User: The target is the microcin J25-processing protein McjB C-terminal domain-containing protein, from Actinomycetes.
Target sequence: MSQVLPEIPTRTGLGGEIVMALALVSARILSRQSPRRLRRVLGRVAAGTRPASYAQAALARDQILTFSPRCRAGNTCLPRSIAVLLVCRARGIWPTLCVGVIATPPFRAHAWIEVDEQVVGEPVDSAFYRKFFSVPCGGSDGQVRYF
Starting binder, an 84-residue minibinder: EKKIILFLLNSLKDKDFYPKFLKFQLFKMFTSNSGSNEDDILDDINDIFEGQGESPVTLEEMEFFKKHDEEVNELYQEELEKKA

In silico complex, binder last:
């Protein structure tokens, strides 16, 4: 089912675009790090934030996808998710980063964001994925979900 | 060619094969476009699952999975369809 969404207001001007550009550059650098380093850095970046609402996380995600059409590709899920987190951080909020795998074959790794265990911006529920680790608001936890 | 398929079918019976293939999928994501050392990524992935009683995955096993990624996924897909 298609929906016509209202035009989402974006922050106009050079400042908002600079923030998104810096977030995308930083996300590419962070996405090249090992899982441990990524979790450690993002856990520290999340410090001092408030949990994001679903609407706040969805807006940030839409803004990133509008600003960078390259992030719409399926193979960019990790840098895309990290960029959304960094934009949210600049707004004082944090959704949960999740990394895992599609729970049924064909198996592929995926990165996404959640608010209150709801997947943001994808037409699936959380059970569609098997989560391996996450970085929630308030810092990284080391929890690994069982198979 | 047929030997590899029979080998893979038999490997699906191994309780460690499935978790190792899932670890490979995560490994593949972090090593694509990589500036990170593959040994570091392997160690971190094995460490994420440490304490779950699973055997660590070696680089040789990761190369095996990389070579047969599509075939293994197709075999799992067929198993799922048989159970449906």
């Amino acid at each position: 089912m298609s929906q016509v969404l209202p035009e989402i207001p974006t922050r106009t001007g050079l400042g908002g675009e600079i923030v998104m550009a810096l977030a995308l550059v930083s996300a590419r650098i962070l996405s090249r790090q090992s899982p441990r380093r990524l979790r450690r850095v993002l856990g520290r970046v999340a410090a001092g934030t408030r949990p994001a609402s679903y609407a706040q996380a969805a807006l940030a995600r839409d803004q990133i996808l509008t600003f960078s059409p390259r992030c719409r590709a399926g193979n960019t899920c990790l840098p895309r998710s990290i960029a959304v987190l960094l934009v949210c951080r600049a707004r004082g909020i944090w959704p949960t980063l999740c990394v895992g795998v599609i729970a049924t074959p064909p198996f592929r790794a995926h990165a996404w964001i959640e608010v209150d265990e709801q997947v943001v911006g994808e037409p699936v529920d959380s059970a569609f994925y098997r989560k391996f680790f996450s970085v929630p608001c308030g810092g990284s936890d080391g929890q690994v979900r069982y198979f | 060619e047929k030997k590899i398929i029979l080998f893979l079918l038999n490997s699906l019976k191994d309780k460690d094969f499935y978790p190792k293939f899932l670890k490979f999928q995560l490994f593949k994501m972090f090593t694509s476009n990589s500036g990170s050392n593959e040994d570091d990524i392997l160690d971190d992935i094995n460490d994420i699952f440490e304490g779950q009683g699973e055997s660590p995955v070696t680089l040789e096993e990761m190369e095996f999975f990389k070579k047969h990624d599509e075939e293994v996924n197709e075999l799992y897909q067929e198993e799922l369809e048989k159970k449906a």
Everything said here about structure and binding is inferred by computation; none of it has been observed in an experiment. If the F21L, S34N mutant were made, would it lose grip on the target?

Model: Yes, its grip is predicted to loosen, so the parent stays as it was. Phe21, on the binder's helix 2, packs on the target's Phe107, and Leu21 still does. In the loop after that helix, Asn34 packs on the target's Arg32, which Ser34 hardly reaches. One plausible reason for the loss is that Leu21 has no aromatic ring to set against Phe107, but the two changes aren't separated.

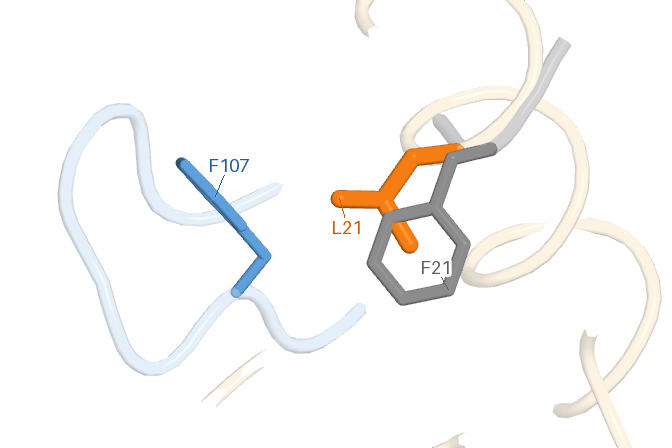
F21L beside the target's Phe107, with the old side chain in gray, the new one in orange and the target in blue. Only one of the repeated predictions is pictured each time, with dashes for its possible hydrogen bonds; the text goes by what most predictions agree on, which may be fewer bonds.

User: What's the likely effect of D44T plus N73V?

Model: A predicted loss in binding; the parent is unchanged. Asp44, on helix 3, forms a salt bridge with the target's Arg36 and hydrogen bonds to Ser34 and to the backbone of Arg36. Thr44 keeps one hydrogen bond to Arg36 and its packing on Pro35. On helix 4, Asn73 hydrogen-bonds to the backbone of the target's Phe107; Val73 only packs on Pro106. Both new side chains are uncharged and less polar, which probably costs more than the new salt bridge from the binder's Asp40 to Arg36 returns.

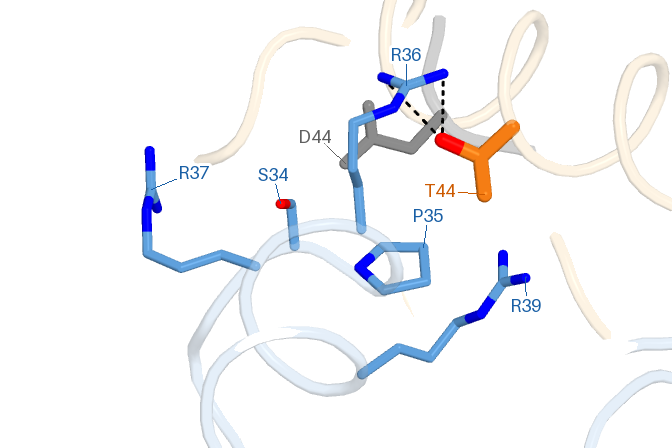
D44T near the target's Ser34, Pro35 and Arg36.

User: Is the interaction with the target likely to be reinforced by L22V, I45A, D47A and Q77N together?

Model: No, it is predicted to be undermined, and the parent stands. Leu22, in the middle of helix 2, packs on the target's Val101, Phe107 and Phe132; Val22 keeps only Val101. Asp47, on helix 3, gives up its salt bridge with Arg36 when it becomes Ala. Ile45 has little contact to lose, and Asn77 still packs on Pro105 as Gln77 does. The shared theme seems to be side chains too small, or too neutral, to hold what the old ones held.

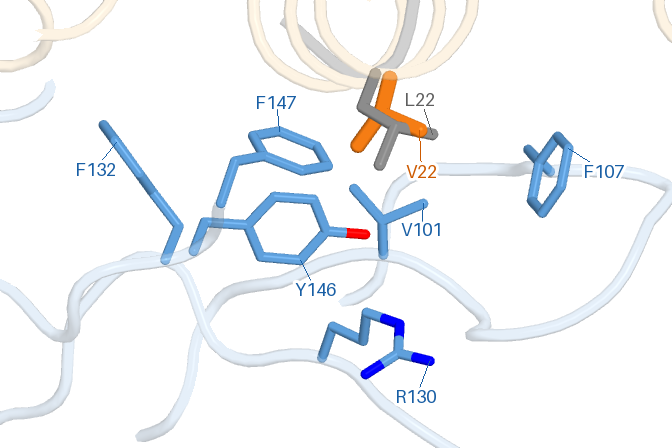
L22V with the target's Val101, Phe107 and Phe132.

User: If L26H, F30S, I41P and Q52M went into the binder, would the complex be more or less stable?

Model: Much less stable, by prediction, so the parent is kept. In the parent, Leu26 packs on the target's Phe132, Phe30 on Pro35, Leu38 and Leu78, and Ile41 on Ser34 and Pro35, while Gln52 sits at the edge near Tyr146 and Phe147. For this mutant the modelling gives no binding pose that can be trusted, so there are no new contacts to read. A likely contributor is polar His and Ser replacing greasy side chains, though a proline within helix 3 could also do harm.

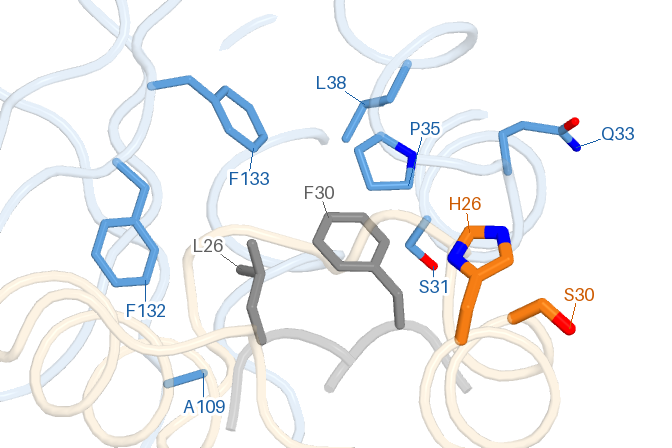
L26H and F30S, laid onto the earlier design's pose, near the target's Pro35, Leu38 and Phe132.

User: Say what L22F, F49Y, N73H and Y76R do to the interaction with the target.

Model: They are expected to loosen it badly; the parent remains. Yet the direct contacts look respectable. Phe22 keeps the target's Val101 and Phe107 but trades Phe132 for Arg130. Tyr49 stays on Phe132, His73 hydrogen-bonds to the backbone of Pro106 instead of Phe107, and Arg76 still packs on Pro105 and Phe107. Elsewhere, the binder's Phe30 leaves Leu38 and Ile48 leaves Phe133. Perhaps the bulkier Phe22 fits poorly, but the contacts don't account for so large a drop.

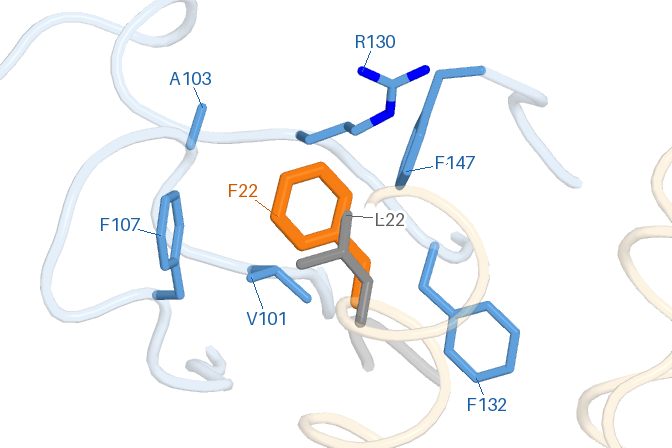
L22F among the target's Val101, Phe107, Arg130 and Phe132.

User: Suppose Y18W, F21V, M29E and F49T were present. Would this binder become a poorer binder?

Model: Yes, a far poorer one, according to the predictions, and the parent holds its place. All four positions still touch the target: Trp18 and Val21 on Phe107, Glu29 on Ala109, and Thr49 on Phe132. Glu29 does lose the contact with His110 that Met29 has. Contact alone is evidently not enough; a charge at 29 and smaller side chains at 21 and 49 probably suit these largely greasy surfaces less well.

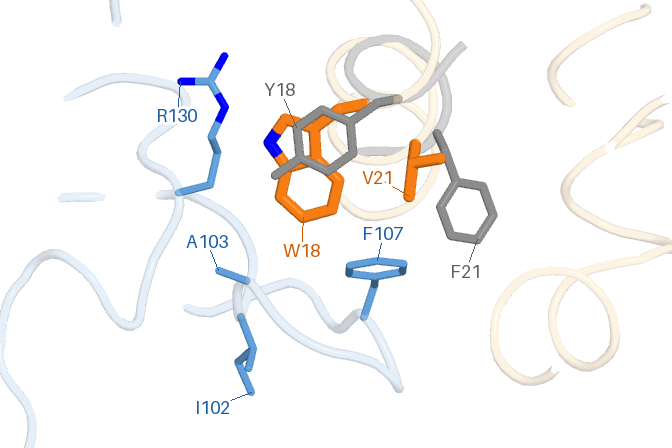
Y18W and F21V near the target's Phe107, with the old binder laid onto the new pose.

User: If the L26Y, F49L mutant were made, would it lose grip on the target?

Model: No, its grip is predicted to stay about the same, so the parent is not replaced. Tyr26 reaches further than Leu26: it packs on the target's Pro35, Val99, Phe132 and Phe133 and hydrogen-bonds to Arg39. Leu49, however, loses the contact Phe49 makes with Phe132, and the binder's Asp44 loses its hydrogen bonds to Ser34 and the Arg36 backbone. These gains and losses may roughly cancel.

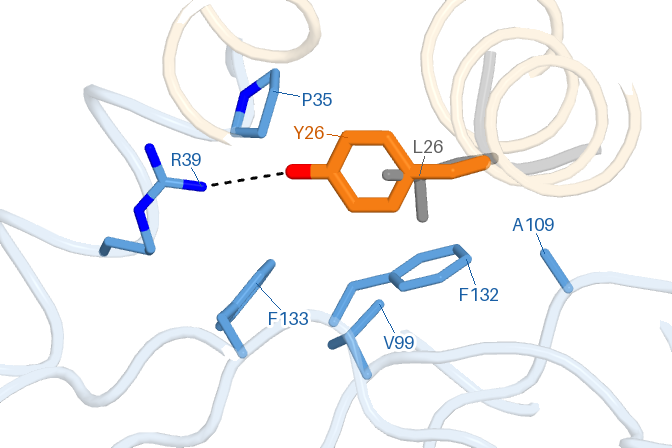
L26Y with the target's Pro35, Arg39, Phe132 and Phe133.

User: What's the likely effect of Q25N, D40W, D47Q and N73H?

Model: A loss in binding is predicted, and the parent carries on. Asn25 stays on the target's Phe107 but no longer reaches Arg108. Gln47 makes a hydrogen bond to Arg36 where Asp47 makes a salt bridge. Trp40 finds no steady contact, and neither does Asp40. His73 again shifts its hydrogen bond from the backbone of Phe107 to that of Pro106. The missing negative charge opposite Arg36 is one likely cost among several changes.

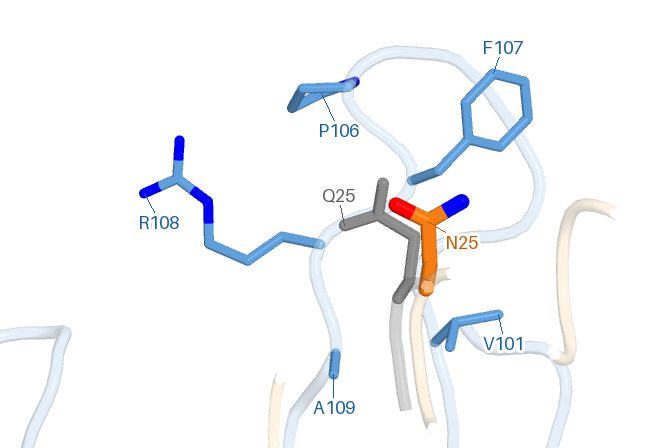
Q25N near the target's Phe107 and Arg108.

User: Is the interaction likely to be reinforced by Y18M, M29F, Q52V and L80W?

Model: Yes, the model expects it to be reinforced. All four changes are kept, and this mutant becomes the parent. Met18 still packs on the target's Phe107. Phe29, near the end of helix 2, gives up His110 but now packs on Cys77 and Leu78 as well as Ala109. Val52, on helix 3, packs on Tyr146 and Phe147, which Gln52 only grazes. Trp80, on helix 4, adds Phe107 to Leu80's contact with Pro105. The likely common thread is more greasy surface against greasy residues, though no single change can claim the gain.

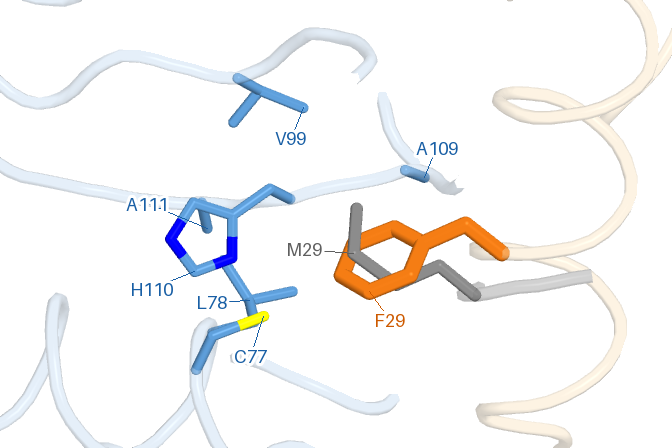
M29F with the target's Cys77, Leu78 and Ala109.

User: If Q25L, L26E, F49L and E54V went into this new parent, would the complex be more or less stable?

Model: Less stable, by prediction, so the parent stays. Leu25 keeps Gln25's contacts with the target's Val101 and Phe107, and Glu26 still touches Phe132. Leu49 again finds no steady contact. Glu54, in the loop after helix 3, has a salt bridge with the target's Arg130, and Val54 cannot form one. That lost charge pair, along with a charge placed against Phe132, plausibly explains the drop.

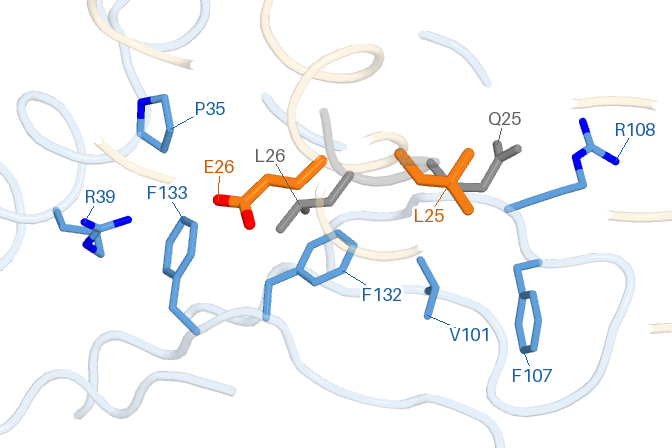
Q25L and L26E near the target's Val101, Phe107 and Phe132.

User: Say what L26V and N73F do to the interaction.

Model: They are predicted to loosen it severely; the parent is retained. Val26 still packs on the target's Phe132, with a smaller side chain. Phe73 packs on Pro105 and Pro106 but leaves Phe107, and the hydrogen bond from Asn73 to the Phe107 backbone disappears. Phe has no polar group to replace that bond, which may be a good part of the cost, though the two changes are not tested apart.

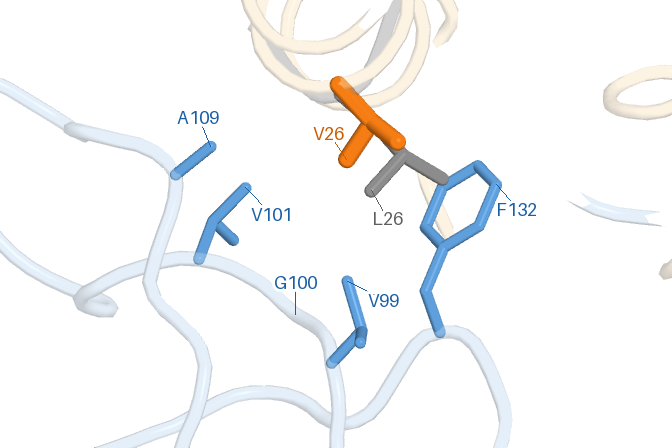
L26V with the target's Val99, Ala109 and Phe132.

User: Suppose F29M, D43E, D47Y and Y76L were present. Would this become a poorer binder?

Model: Yes, a poorer one is predicted, and the parent is unchanged. F29M restores the starting residue: Met29 regains the target's His110 but loses Cys77 and Leu78. Tyr47 packs on Arg36 without the salt bridge of Asp47. Leu76 keeps Tyr76's contacts with Pro105 and Phe107, and position 43 has little contact either way. The loss of charge at 47 is a reasonable suspect, as is the thinner packing at 29.

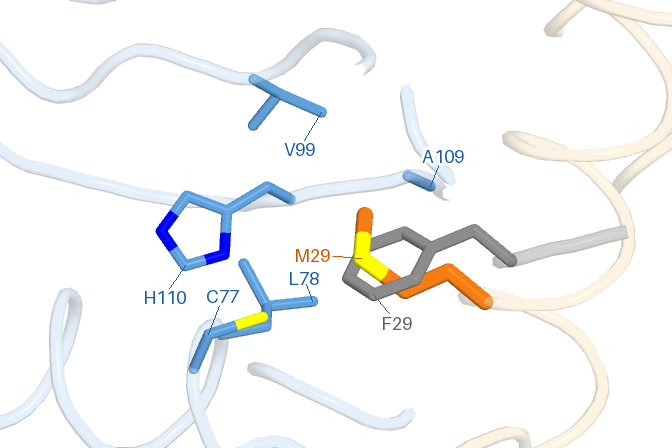
F29M with the target's Cys77, Leu78, Ala109 and His110.

User: If the D44Q, Q77W mutant were made, would it lose grip on the target?

Model: Yes, its grip is expected to loosen, leaving the parent in place. Gln44 hydrogen-bonds to the target's Ser34 and to the backbone of Arg36, but it loses the salt bridge with Arg36 and the packing on Pro35. Trp77 packs on Pro105, just as Gln77 does. Neutral Gln can imitate Asp's hydrogen bonding but not its charge, which is probably what Arg36 misses.

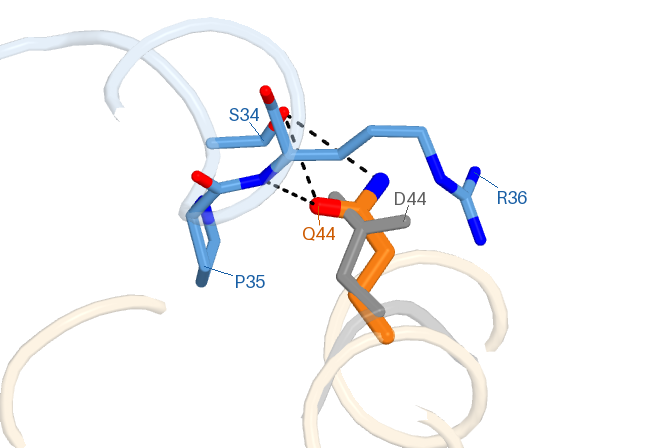
D44Q facing the target's Ser34, Pro35 and Arg36.

User: What's the likely effect of L26R, N33D, I48V and E54Q?

Model: A large loss in binding is predicted; the parent stays. In the parent, Leu26 packs on the target's Phe132, Ile48 packs on Arg39, Phe133 and Tyr146, and Glu54 pairs with Arg130, while Asn33 has only marginal contact. The mutant yields no reliable pose, so its own contacts can't be described. Placing a charged Arg where Leu26 meets an aromatic residue is a likely source of trouble, but the others may share in it.

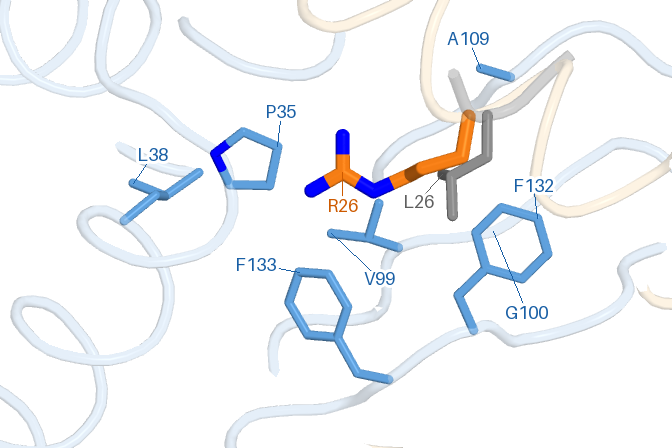
L26R, laid near the target's Pro35, Leu38 and Phe132.

User: Is the interaction likely to be reinforced by L22K, L26M, F49W and Q77N?

Model: No, it is predicted to be undermined, and the parent remains. Met26 touches more than Leu26, adding the target's Val99, Gly100 and Ala109 to Phe132, and Trp49 stays on Phe132. Asn77 nearly loses Pro105. Lys22 packs on Val101 and Phe107 but lies close to Arg130, another positive charge. That repulsion may outweigh the extra packing.

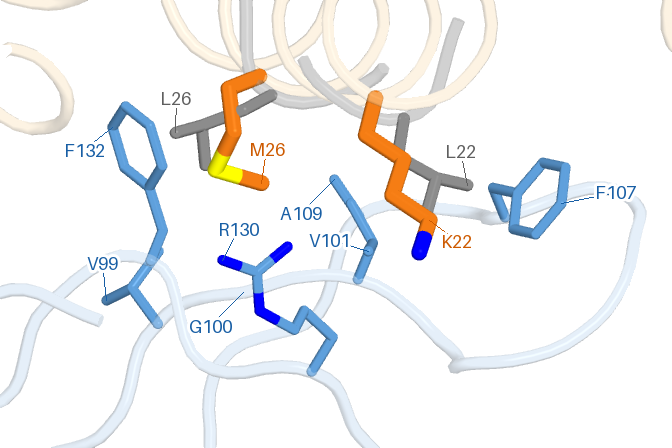
L22K and L26M near the target's Val101, Phe107, Arg130 and Phe132.

User: If L22V and I41M went into the binder, would the complex be more or less stable?

Model: Less stable, the predictions say, so neither change is kept. Val22 packs on the target's Val101, Phe107 and Phe132 but leaves Arg130, and Met41 packs on Ser34 as well as Pro35. Those contacts look no worse. The losses are elsewhere: the binder's Asn73 drops its hydrogen bond to the Phe107 backbone, and Lys23 leaves Phe132. The shorter Val22 may let the helices settle differently, but that is tentative.

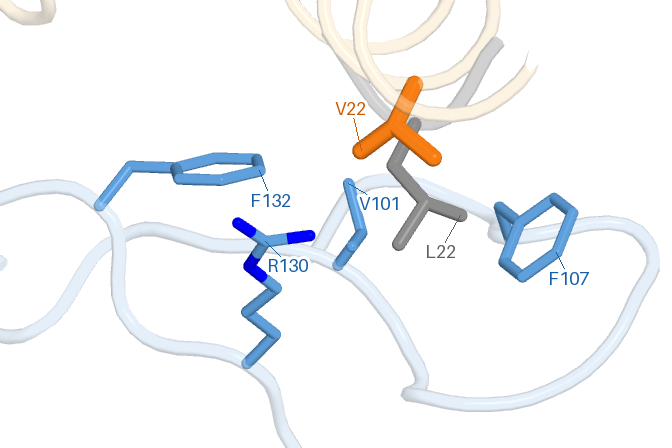
L22V with the target's Val101, Phe107, Arg130 and Phe132.

User: Say what F21W and L22I do to the interaction.

Model: They are predicted to loosen it, and the parent stands. Trp21 gains packing on the target's Pro106 and a hydrogen bond to its backbone, while staying on Phe107. Ile22 touches Val101, Phe107 and Phe132 but not Arg130. Against that, the binder's Lys23, Gln25 and Ile45 lose contacts with Phe132, Val101 and Pro35. Trp21 may simply be too bulky, but the contacts don't settle the matter.

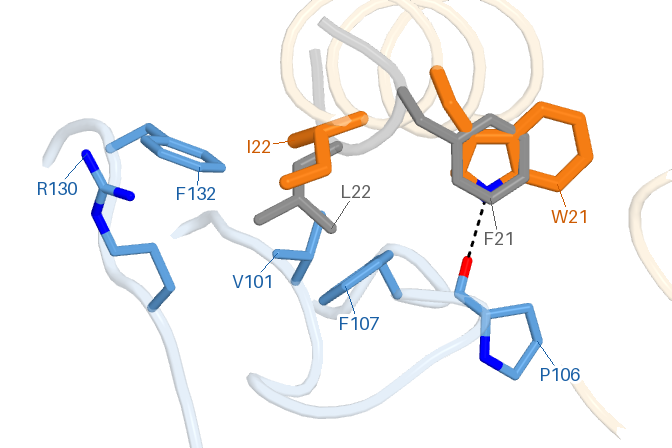
F21W and L22I with the target's Val101, Pro106 and Phe107.

User: Suppose F30L, S36Y, D43E and Y76I were present. Would this become a poorer binder?

Model: No, about as good as before, by prediction, and the parent is not replaced. Leu30 keeps the target's Pro35 but loses Val99 and Phe133. Tyr36 packs on Gln33 and Ser34, without Ser36's hydrogen bond to the Ser34 backbone. Ile76 keeps Phe107 and loses Pro105, and Glu43 stays marginal. The binder's Phe29 picks up Val99, His110 and Ala111, which may offset the losses.

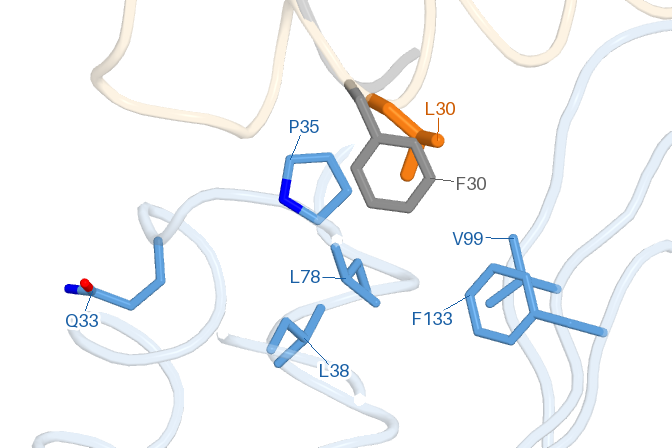
F30L near the target's Pro35, Val99 and Phe133.

User: If the P19D, G51A mutant were made, would it lose grip on the target?

Model: No, its grip is predicted to tighten, so both changes are kept and it becomes the parent. Ala51, on helix 3, packs on the target's Tyr146, where Gly51 has no steady contact. Asp19, on helix 2, comes only marginally near Arg130. Leu22 also gains Val101, Gln25 gains Arg108, and Ile48 gains Phe132. Both replaced residues, Pro and Gly, tend to disfavor helices, so firmer helices may contribute.

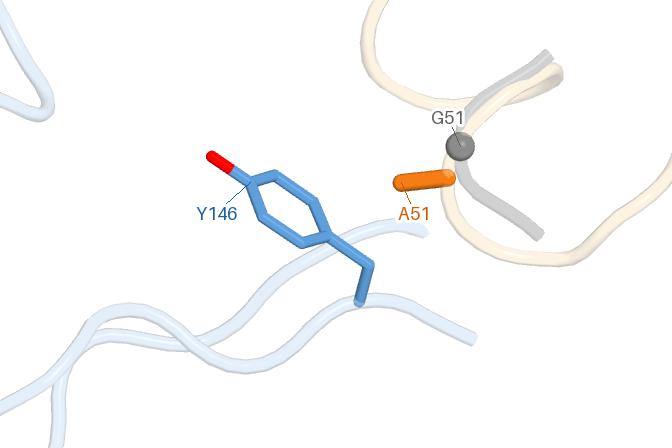
G51A beside the target's Tyr146.

User: Which design is the best overall, and what does it carry?

Model: That P19D, G51A mutant, which is predicted to bind better than the starting design. It carries Y18M, P19D, M29F, G51A, Q52V and L80W.
Best design: EKKIILFLLNSLKDKDFMDKFLKFQLFKFFTSNSGSNEDDILDDINDIFEAVGESPVTLEEMEFFKKHDEEVNELYQEEWEKKA

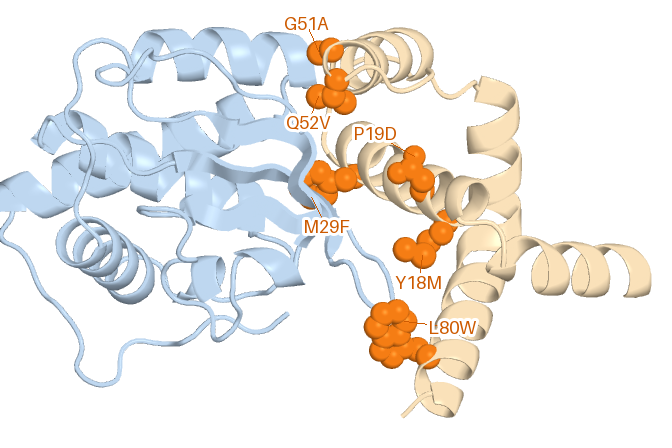
The whole complex, with the target in pale blue, the binder in pale orange and the side chains that differ from the start as orange spheres.

User: So what does this target want from a binder?

Model: The predictions favor a greasy helix 2 facing the target's Val101, Phe107 and Phe132. Leu22 is the clearest case: Val, Ile, Phe and Lys all come with losses there. Phe21 also fares best as it is. Position 26 wants a greasy or aromatic side chain; Tyr holds even, while mutants with His, Arg or Glu do worse. Phe suits 29, reaching Cys77 and Leu78.

On helix 3, keep acids at 44 and 47 for Arg36, since every neutral replacement accompanies a loss. Small greasy residues at 51 and 52 suit Tyr146 and Phe147, and Glu54 suits Arg130. On helix 4, keep Asn73 for its hydrogen bond to the Phe107 backbone, and a broad aromatic such as Trp80 over Pro105.

Avoid charges within the greasy patch, positive charge near Arg130, and proline inside the contacting helices. Because the changes always came in groups, these are leanings for each position, not proofs.